A lone tyrosine, set among leucines and charged side chains, was the only aromatic residue in a largely helical site on the target, an ISLre2 family transposase. The binder was a nanobody, and each round of substitutions was compared with the best design so far, the baseline. All structures and all shifts in binding were computed, and none was checked by experiment.

Target sequence: MINSIQHFQEQGVKNLTEIFSHYTDDLTKFAEMVYGVTKEVTKLGLSLIKEELESYDELLRKRQDLRKGWYIERRDETKLLTSLGEICYSRTYFHNKETGEYCYLLDRLMGLESHARIS

Starting nanobody: QVQLVETGGGLVQPGGSLKLSCAASGSTFRFDAMGWYRQAPGKQRELVATMLNNVLLYSEDSVKGRFTISRDNAKNTVYLQMNSLKPEDTAVYYCNAISKFNGITDYWGQGTQVTVSS

Predicted complex (target, then binder):
């Protein structure tokens, strides 16, 4: 199970339940309910996107047979601006000893090498 | 239970062609990587080609230009088109699938024999 989904089932559902209960007790709090729902859904969305990126990076790190010729140099944090907000995630810098090339293979795989923002 | 079934192996003359297929069943999730390994008699299993989703990640130098890997994600199936076959391509070919859904997990087929001989 994706960690983001599990966390949402344990905490996000609880938070949404409280938001709707508060609104149900006083319907004039409709705007507050919309804000709270938006916040919870956005938090889940950012967590899912971060987990997706980092799970592919972890796969590449653990499976040298999927990146033959490429060796781990370091892991760096970086930021990606999305339509949901900013994501801070870790990805791996690789070195190809046959070509001398260095690359964040995750960024190449996802087409992110020349983009500062994703919408 | 997840099962990978390879088909399309057989005996072929040098210069011939075969197309291997590997269909996955019993999974409620999509595989992240699918690929082909081979093991010749007396040798260790070696990676032939692999795709991460629809991106070619690796193709062994000795098969480049001759073998083409492809996937049909709707059918959870990976293919290996093998052209210009040589006696050194003789091996058992294994399908591999990898999922990152609840941790990184490998799945393997039983293998299909490819024999290239006059």

Numbering runs sequentially along each chain and follows no antibody scheme. In the starting model, that tyrosine, Tyr56, met the binder's Asp32, Leu52, Asn53 and Lys100. The binder's CDR2 lay against target Leu66 and Leu109, while CDR3 formed salt bridges with target Glu52 and Arg63.

## Round 1: positions 32, 100 and 104

Changing aspartate 32 to asparagine, lysine 100 to glycine and isoleucine 104 to glycine lowered predicted affinity. The variant could not be placed reliably. Glycine, however, could supply neither Lys100's salt bridge to target Glu52 nor Ile104's packing against target Glu58, Leu59 and Lys62, so stripping both side chains may have cost too much.

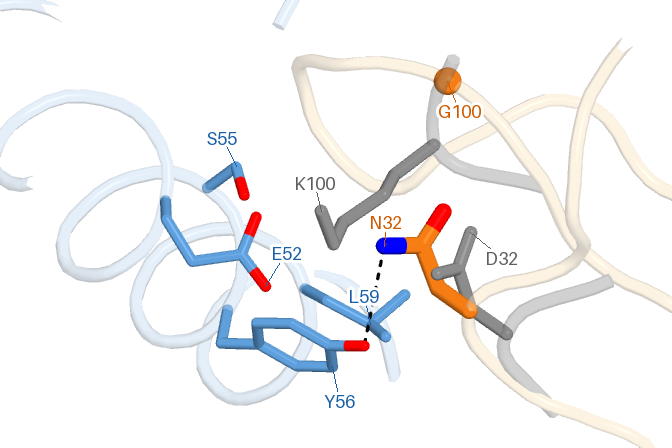
Aspartate 32 to asparagine and lysine 100 to glycine near target Glu52 and Tyr56, with old side chains gray, new ones orange and target residues blue. Dashes in these pictures mark polar contacts in a single prediction; the discussion ignores those that don't recur across predictions.

## Round 2: positions 33 and 101

Alanine 33 to arginine, with phenylalanine 101 to serine, was predicted to impair binding. Ala33 had grazed target Leu66, and Phe101 had covered target Met1 and Ile2. Without a dependable structure, a poor fit between bulky, charged arginine and the leucine remained a guess.

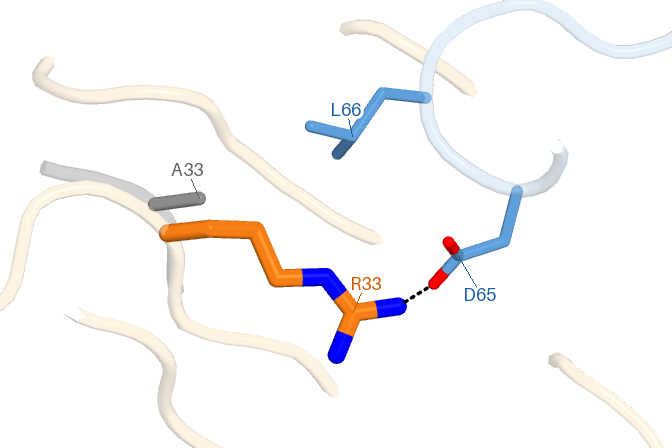
Alanine 33 to arginine beside target Asp65 and Leu66.

## Round 3: positions 52, 100 and 101

The combination of leucine 52 to glutamate, lysine 100 to arginine and phenylalanine 101 to tyrosine scored below the baseline. Its binding geometry was uncertain. The least conservative change replaced binder Leu52, which had rested against target Tyr56 and Leu109, where a carboxylate would probably be costly to bury.

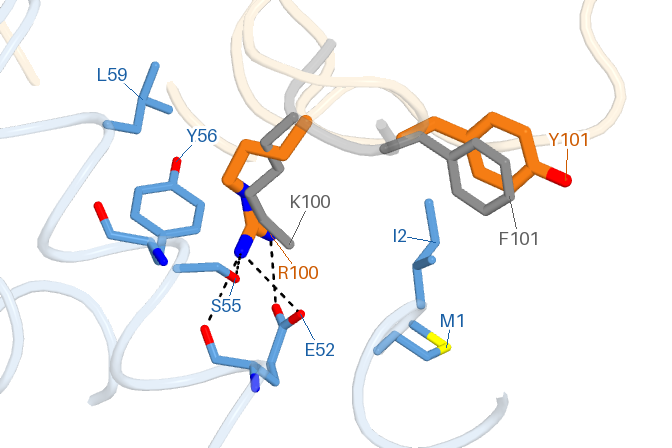
Lysine 100 to arginine and phenylalanine 101 to tyrosine near target Met1, Ile2, Glu52 and Tyr56.

## Round 4: positions 50, 57 and 106

Predicted affinity fell on changing threonine 50 to leucine, leucine 57 to isoleucine and aspartate 106 to tyrosine. The first two positions had touched target Leu66 and could still offer nonpolar surface. Tyrosine could not reproduce Asp106's salt bridge to target Arg63, a possible cause, although no trustworthy complex emerged.

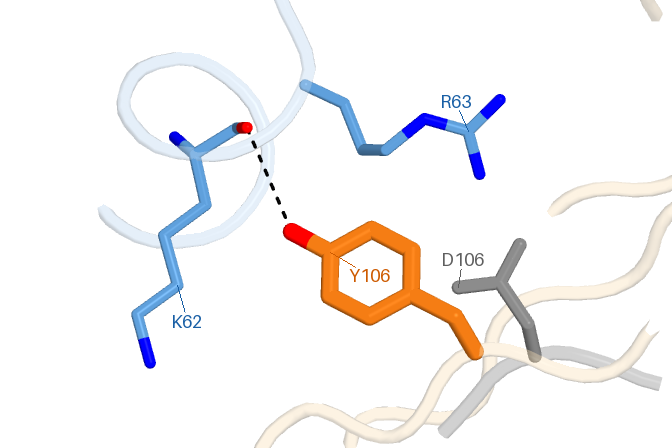
Aspartate 106 to tyrosine beside target Lys62 and Arg63.

## Round 5: positions 96, 98 and 101

With asparagine 96 to serine, isoleucine 98 to glutamate and phenylalanine 101 to leucine, predicted affinity was far lower, and the starting design remained the baseline. The new contacts were unresolved. Asn96 had only brushed target Arg63, but Ile98 had packed against target Leu66, so a charge in that greasy spot was a plausible liability.

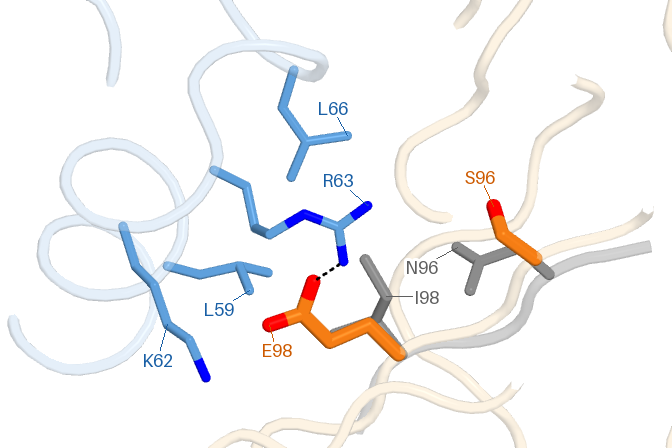
Isoleucine 98 to glutamate and asparagine 96 to serine near target Leu59, Arg63 and Leu66.

## Round 6: positions 50, 58 and 102

Threonine 50 to leucine, tyrosine 58 to glutamine and asparagine 102 to phenylalanine left predicted affinity about level and were not kept. Leu50 reached target Asp65, and Gln58 hydrogen-bonded to the target backbone at Leu66 and Lys68, while Phe102 found no lasting partner. Binder Leu57 lost target Leu66 and binder Phe101 lost target Ile2, so gains and losses may have cancelled.

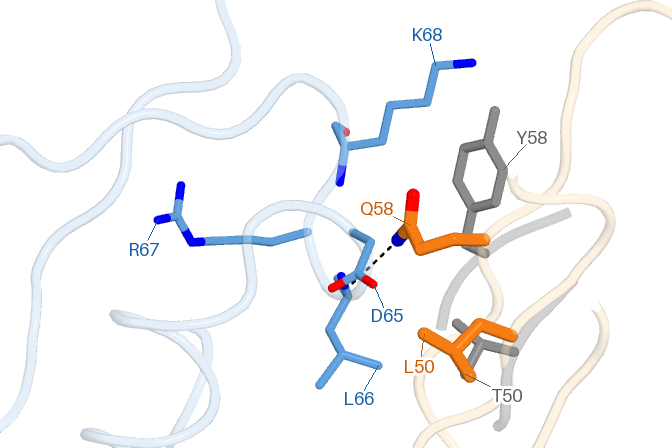
Tyrosine 58 to glutamine and threonine 50 to leucine along target Asp65 through Lys68.

## Round 7: positions 57 and 101

Leucine 57 to tryptophan and phenylalanine 101 to arginine raised predicted affinity and set a new baseline. Where Leu57 had met only target Leu66, Trp57 spread across target Leu60, Leu105, Arg108 and Leu109 and hydrogen-bonded to the Leu66 backbone. A broad indole suits such a leucine cluster and was the likelier contributor, since Arg101 scarcely reached target Ile2, but the pair was never separated. Elsewhere, binder Tyr37 gained a hydrogen bond to target Arg63, while binder Asp32 lost its bond to target Tyr56.

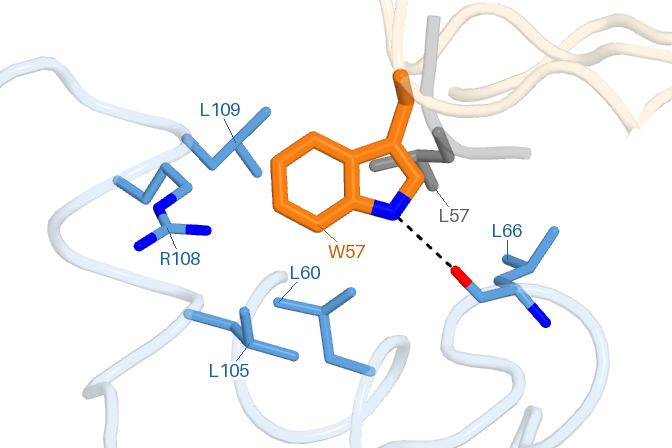
Leucine 57 to tryptophan among target Leu60, Leu66, Leu105, Arg108 and Leu109.

## Round 8: positions 32, 55 and 101

Predicted affinity decreased with aspartate 32 to threonine, valine 55 to leucine and arginine 101 to glycine. Thr32 still lay against target Tyr56 and Leu55 against target Leu109, while Gly101 gave up a marginal contact. Binder Leu47 left target Leu66, and binder Asn53 gained a hydrogen bond to Tyr56. These small shifts did not clearly explain the result.

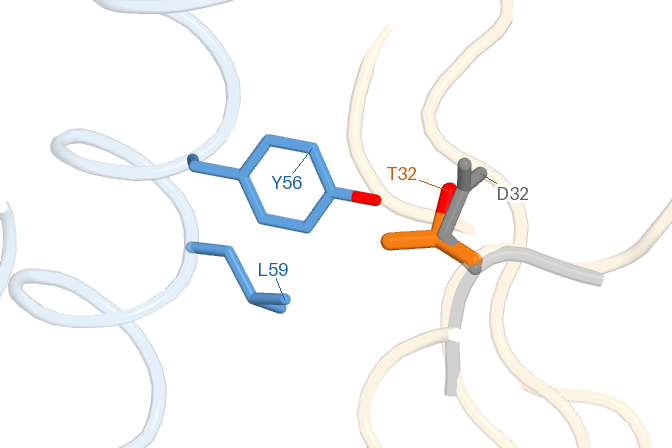
Aspartate 32 to threonine beside target Tyr56 and Leu59.

## Round 9: positions 55, 96 and 104

A variant carrying valine 55 to tyrosine, asparagine 96 to glutamate and isoleucine 104 to lysine scored far below the baseline. Glu96 formed a salt bridge with target Arg63, but binder Asp106 lost its own, apparently a mere exchange of partners. Meanwhile Tyr55 only skimmed target Leu109, and Lys104 abandoned target Leu59 and Lys62, perhaps repelled by the latter's like charge.

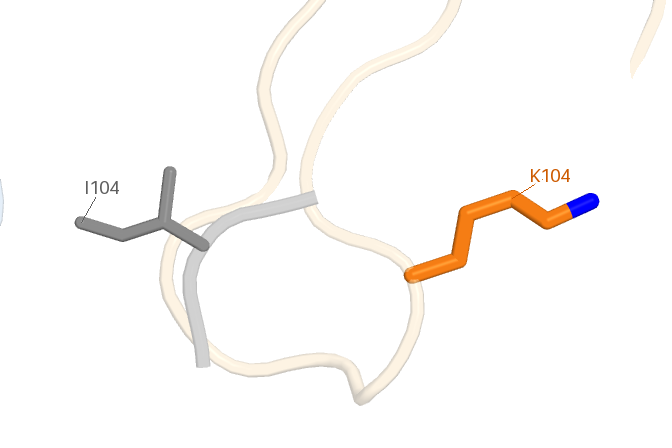
Isoleucine 104 to lysine, with the old binder laid onto the new pose and no target residue near enough to draw.

## Round 10: positions 50, 58 and 104

Together, threonine 50 to isoleucine, tyrosine 58 to histidine and isoleucine 104 to valine were predicted to impair binding. Ile50 retained target Leu66, and Val104 retained target Leu59 and Lys62. The visible loss was at His58, whose smaller ring no longer rested on target Lys68, though the shorter valine may also have mattered.

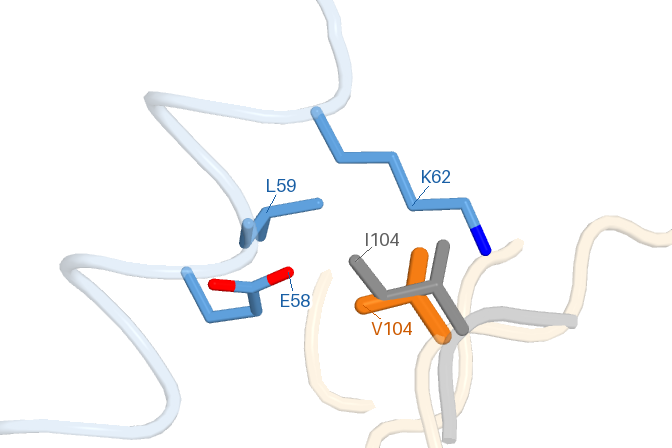
Isoleucine 104 to valine near target Glu58, Leu59 and Lys62.

## Round 11: positions 50, 96 and 106

Predicted affinity hardly moved with threonine 50 to valine, asparagine 96 to methionine and aspartate 106 to asparagine, so the baseline stood. Val50 kept target Leu66, and Met96 stayed peripheral. Asn106 replaced the salt bridge to target Arg63 with a hydrogen bond, suggesting that a neutral polar partner could suffice.

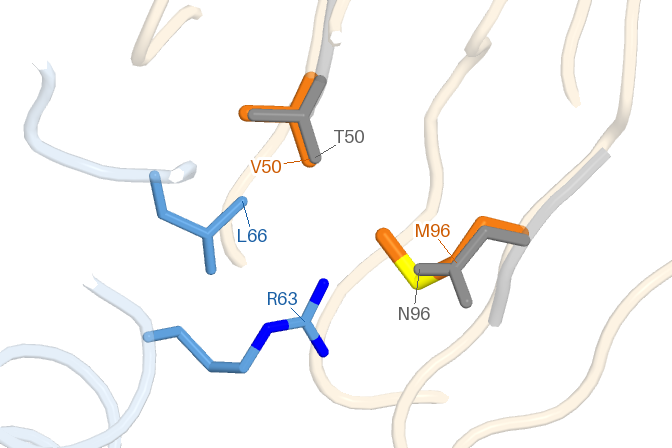
Threonine 50 to valine and asparagine 96 to methionine near target Arg63 and Leu66.

## Round 12: positions 31, 53 and 100

Phenylalanine 31 to isoleucine, asparagine 53 to glycine and lysine 100 to valine were predicted to improve binding and were carried forward. Positions 31 and 53 made little or no contact before or after. Val100 packed against target Ser55 and Leu59, giving up lysine's salt bridge to target Glu52, which now paired with binder Arg30 and Arg101. The backbone of binder Asp32 also bonded to target Tyr56. A compact residue at 100 may have let the arginines reach the glutamate.

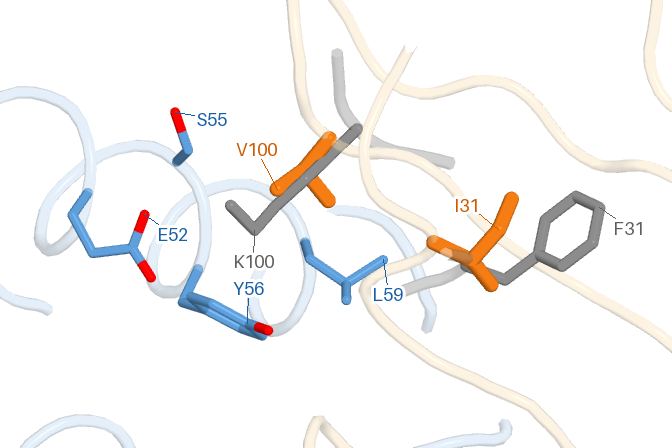
Lysine 100 to valine and phenylalanine 31 to isoleucine with target Glu52, Ser55, Tyr56 and Leu59.

## Round 13: positions 32, 96 and 98

After aspartate 32 to tryptophan, asparagine 96 to glutamine and isoleucine 98 to tyrosine, predicted affinity was lower. Trp32 added target Ser55, Tyr98 added target Arg63 and Leu66, and Gln96 remained marginal. However, binder Val100 lost target Leu59, and binder Arg101 lost its bridge to target Glu52. The large rings seemed to gain contacts at their neighbours' expense.

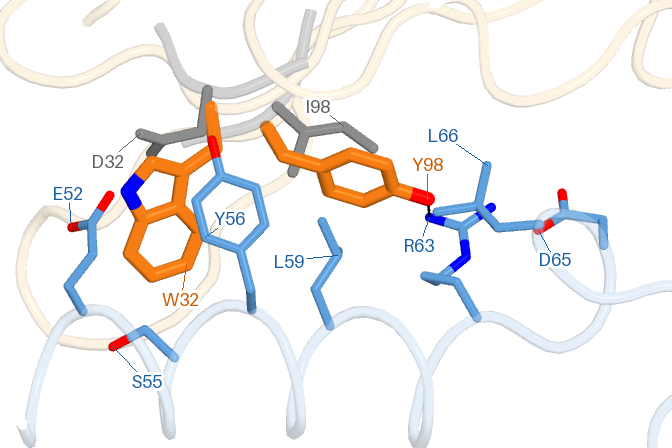
Isoleucine 98 to tyrosine and aspartate 32 to tryptophan near target Ser55, Tyr56, Leu59, Arg63 and Leu66.

## Round 14: positions 52, 55 and 106

Predicted affinity fell with leucine 52 to isoleucine, valine 55 to isoleucine and aspartate 106 to tyrosine. Both isoleucines held target Leu109, and Ile52 also reached target Tyr56, whose hydrogen bond with binder Asp32 no longer involved the backbone. Tyr106 merely leaned on target Arg63. As in round 4, losing the polar pairing there was a reasonable suspect.

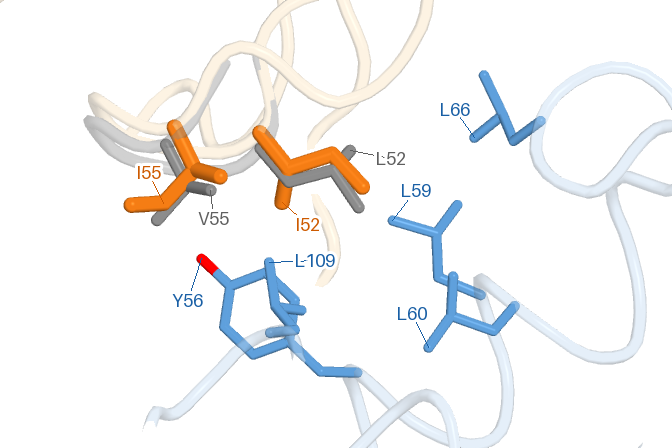
Leucine 52 to isoleucine and valine 55 to isoleucine near target Tyr56, Leu60 and Leu109.

## Round 15: positions 30, 32 and 104

With arginine 30 to glutamine, aspartate 32 to glycine and isoleucine 104 to histidine, predicted affinity increased, and this variant became the baseline. Like isoleucine, His104 packed against target Glu58 and Leu59, but it also hydrogen-bonded to target Lys62 and to the side chain and backbone of target Ser55. Gly32 preserved the backbone bond to target Tyr56. Binder Val100 shifted onto Tyr56 and bonded to Ser55 through its own backbone, and binder Phe29 reached target Met1. Together these gains apparently outweighed losing Arg30's salt bridge to target Glu52.

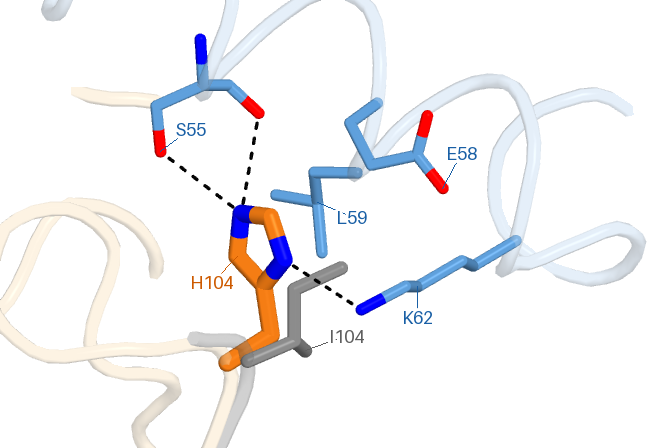
Isoleucine 104 to histidine among target Ser55, Glu58, Leu59 and Lys62.

## Round 16: positions 101 and 104

The pairing of arginine 101 to valine with histidine 104 to valine scored below the baseline. Both valines found packing partners, target Ile2 for Val101 and target Glu58, Leu59 and Lys62 for Val104. Neither could replace the salt bridge to target Glu52 or the histidine's hydrogen bonds, and binder Val100 lost its bond to target Ser55. Packing alone seemed a poor substitute on this polar stretch.

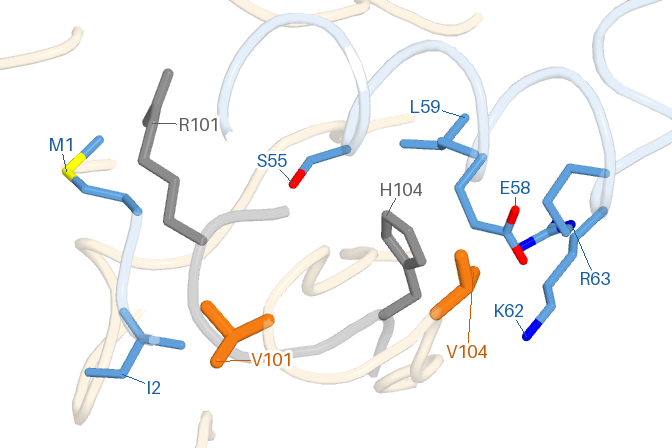
Histidine 104 to valine and arginine 101 to valine near target Ile2, Ser55, Glu58, Leu59 and Lys62.

## Round 17: positions 101 and 102

Arginine 101 to phenylalanine and asparagine 102 to aspartate lowered predicted affinity. Phe101 lay across target Ile2, Glu51, Glu52 and Ser55, while Asp102 stayed at the fringe and binder His104 lost a hydrogen bond to Ser55. Covering two glutamates with an uncharged ring was probably less favorable than pairing one with arginine.

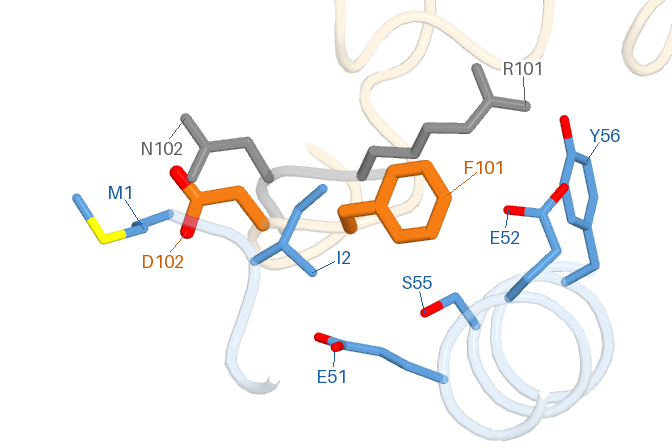
Arginine 101 to phenylalanine and asparagine 102 to aspartate near target Met1, Ile2, Glu51, Glu52 and Ser55.

## What the predictions favored

The best design came from round 15, with predicted affinity far higher than at the start and a confidently modelled interface. It carried Trp57 and Arg101 from round 7, Ile31, Gly53 and Val100 from round 12, and Gln30, Gly32 and His104 from round 15.

Final nanobody: QVQLVETGGGLVQPGGSLKLSCAASGSTFQIGAMGWYRQAPGKQRELVATMLGNVLWYSEDSVKGRFTISRDNAKNTVYLQMNSLKPEDTAVYYCNAISVRNGHTDYWGQGTQVTVSS

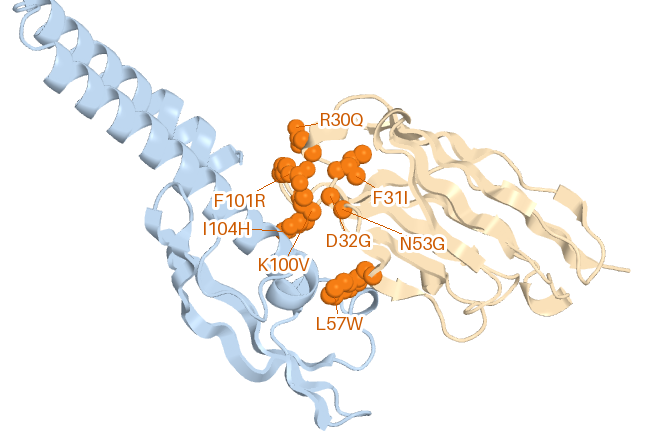
The whole final complex, with the target pale blue, the binder pale orange and side chains that differ from the start as orange spheres.

Because substitutions always came in groups, individual preferences remained inferences. On the target's leucine cluster, the predictions favored a large aromatic at binder position 57, supported by aliphatic residues at 47, 52, 55 and 98. Position 50 appeared tolerant of valine or leucine, and 58 seemed to need a side chain that reached the target's Lys68 loop.

Along the polar surface, they favored arginine at binder 101 for target Glu52, a histidine able to pack and hydrogen-bond at 104 for target Ser55 and Lys62, and aspartate or asparagine at 106 for target Arg63, which binder Tyr37 also engaged. Small binder residues, Gly32 and Val100, sufficed beside target Tyr56. The predictions disfavored designs with acids at binder 52 or 98, bulky rings at 32, 55, 98 or 106, or glycine, valine or lysine at 104, and they did not reward extra packing that displaced an existing salt bridge.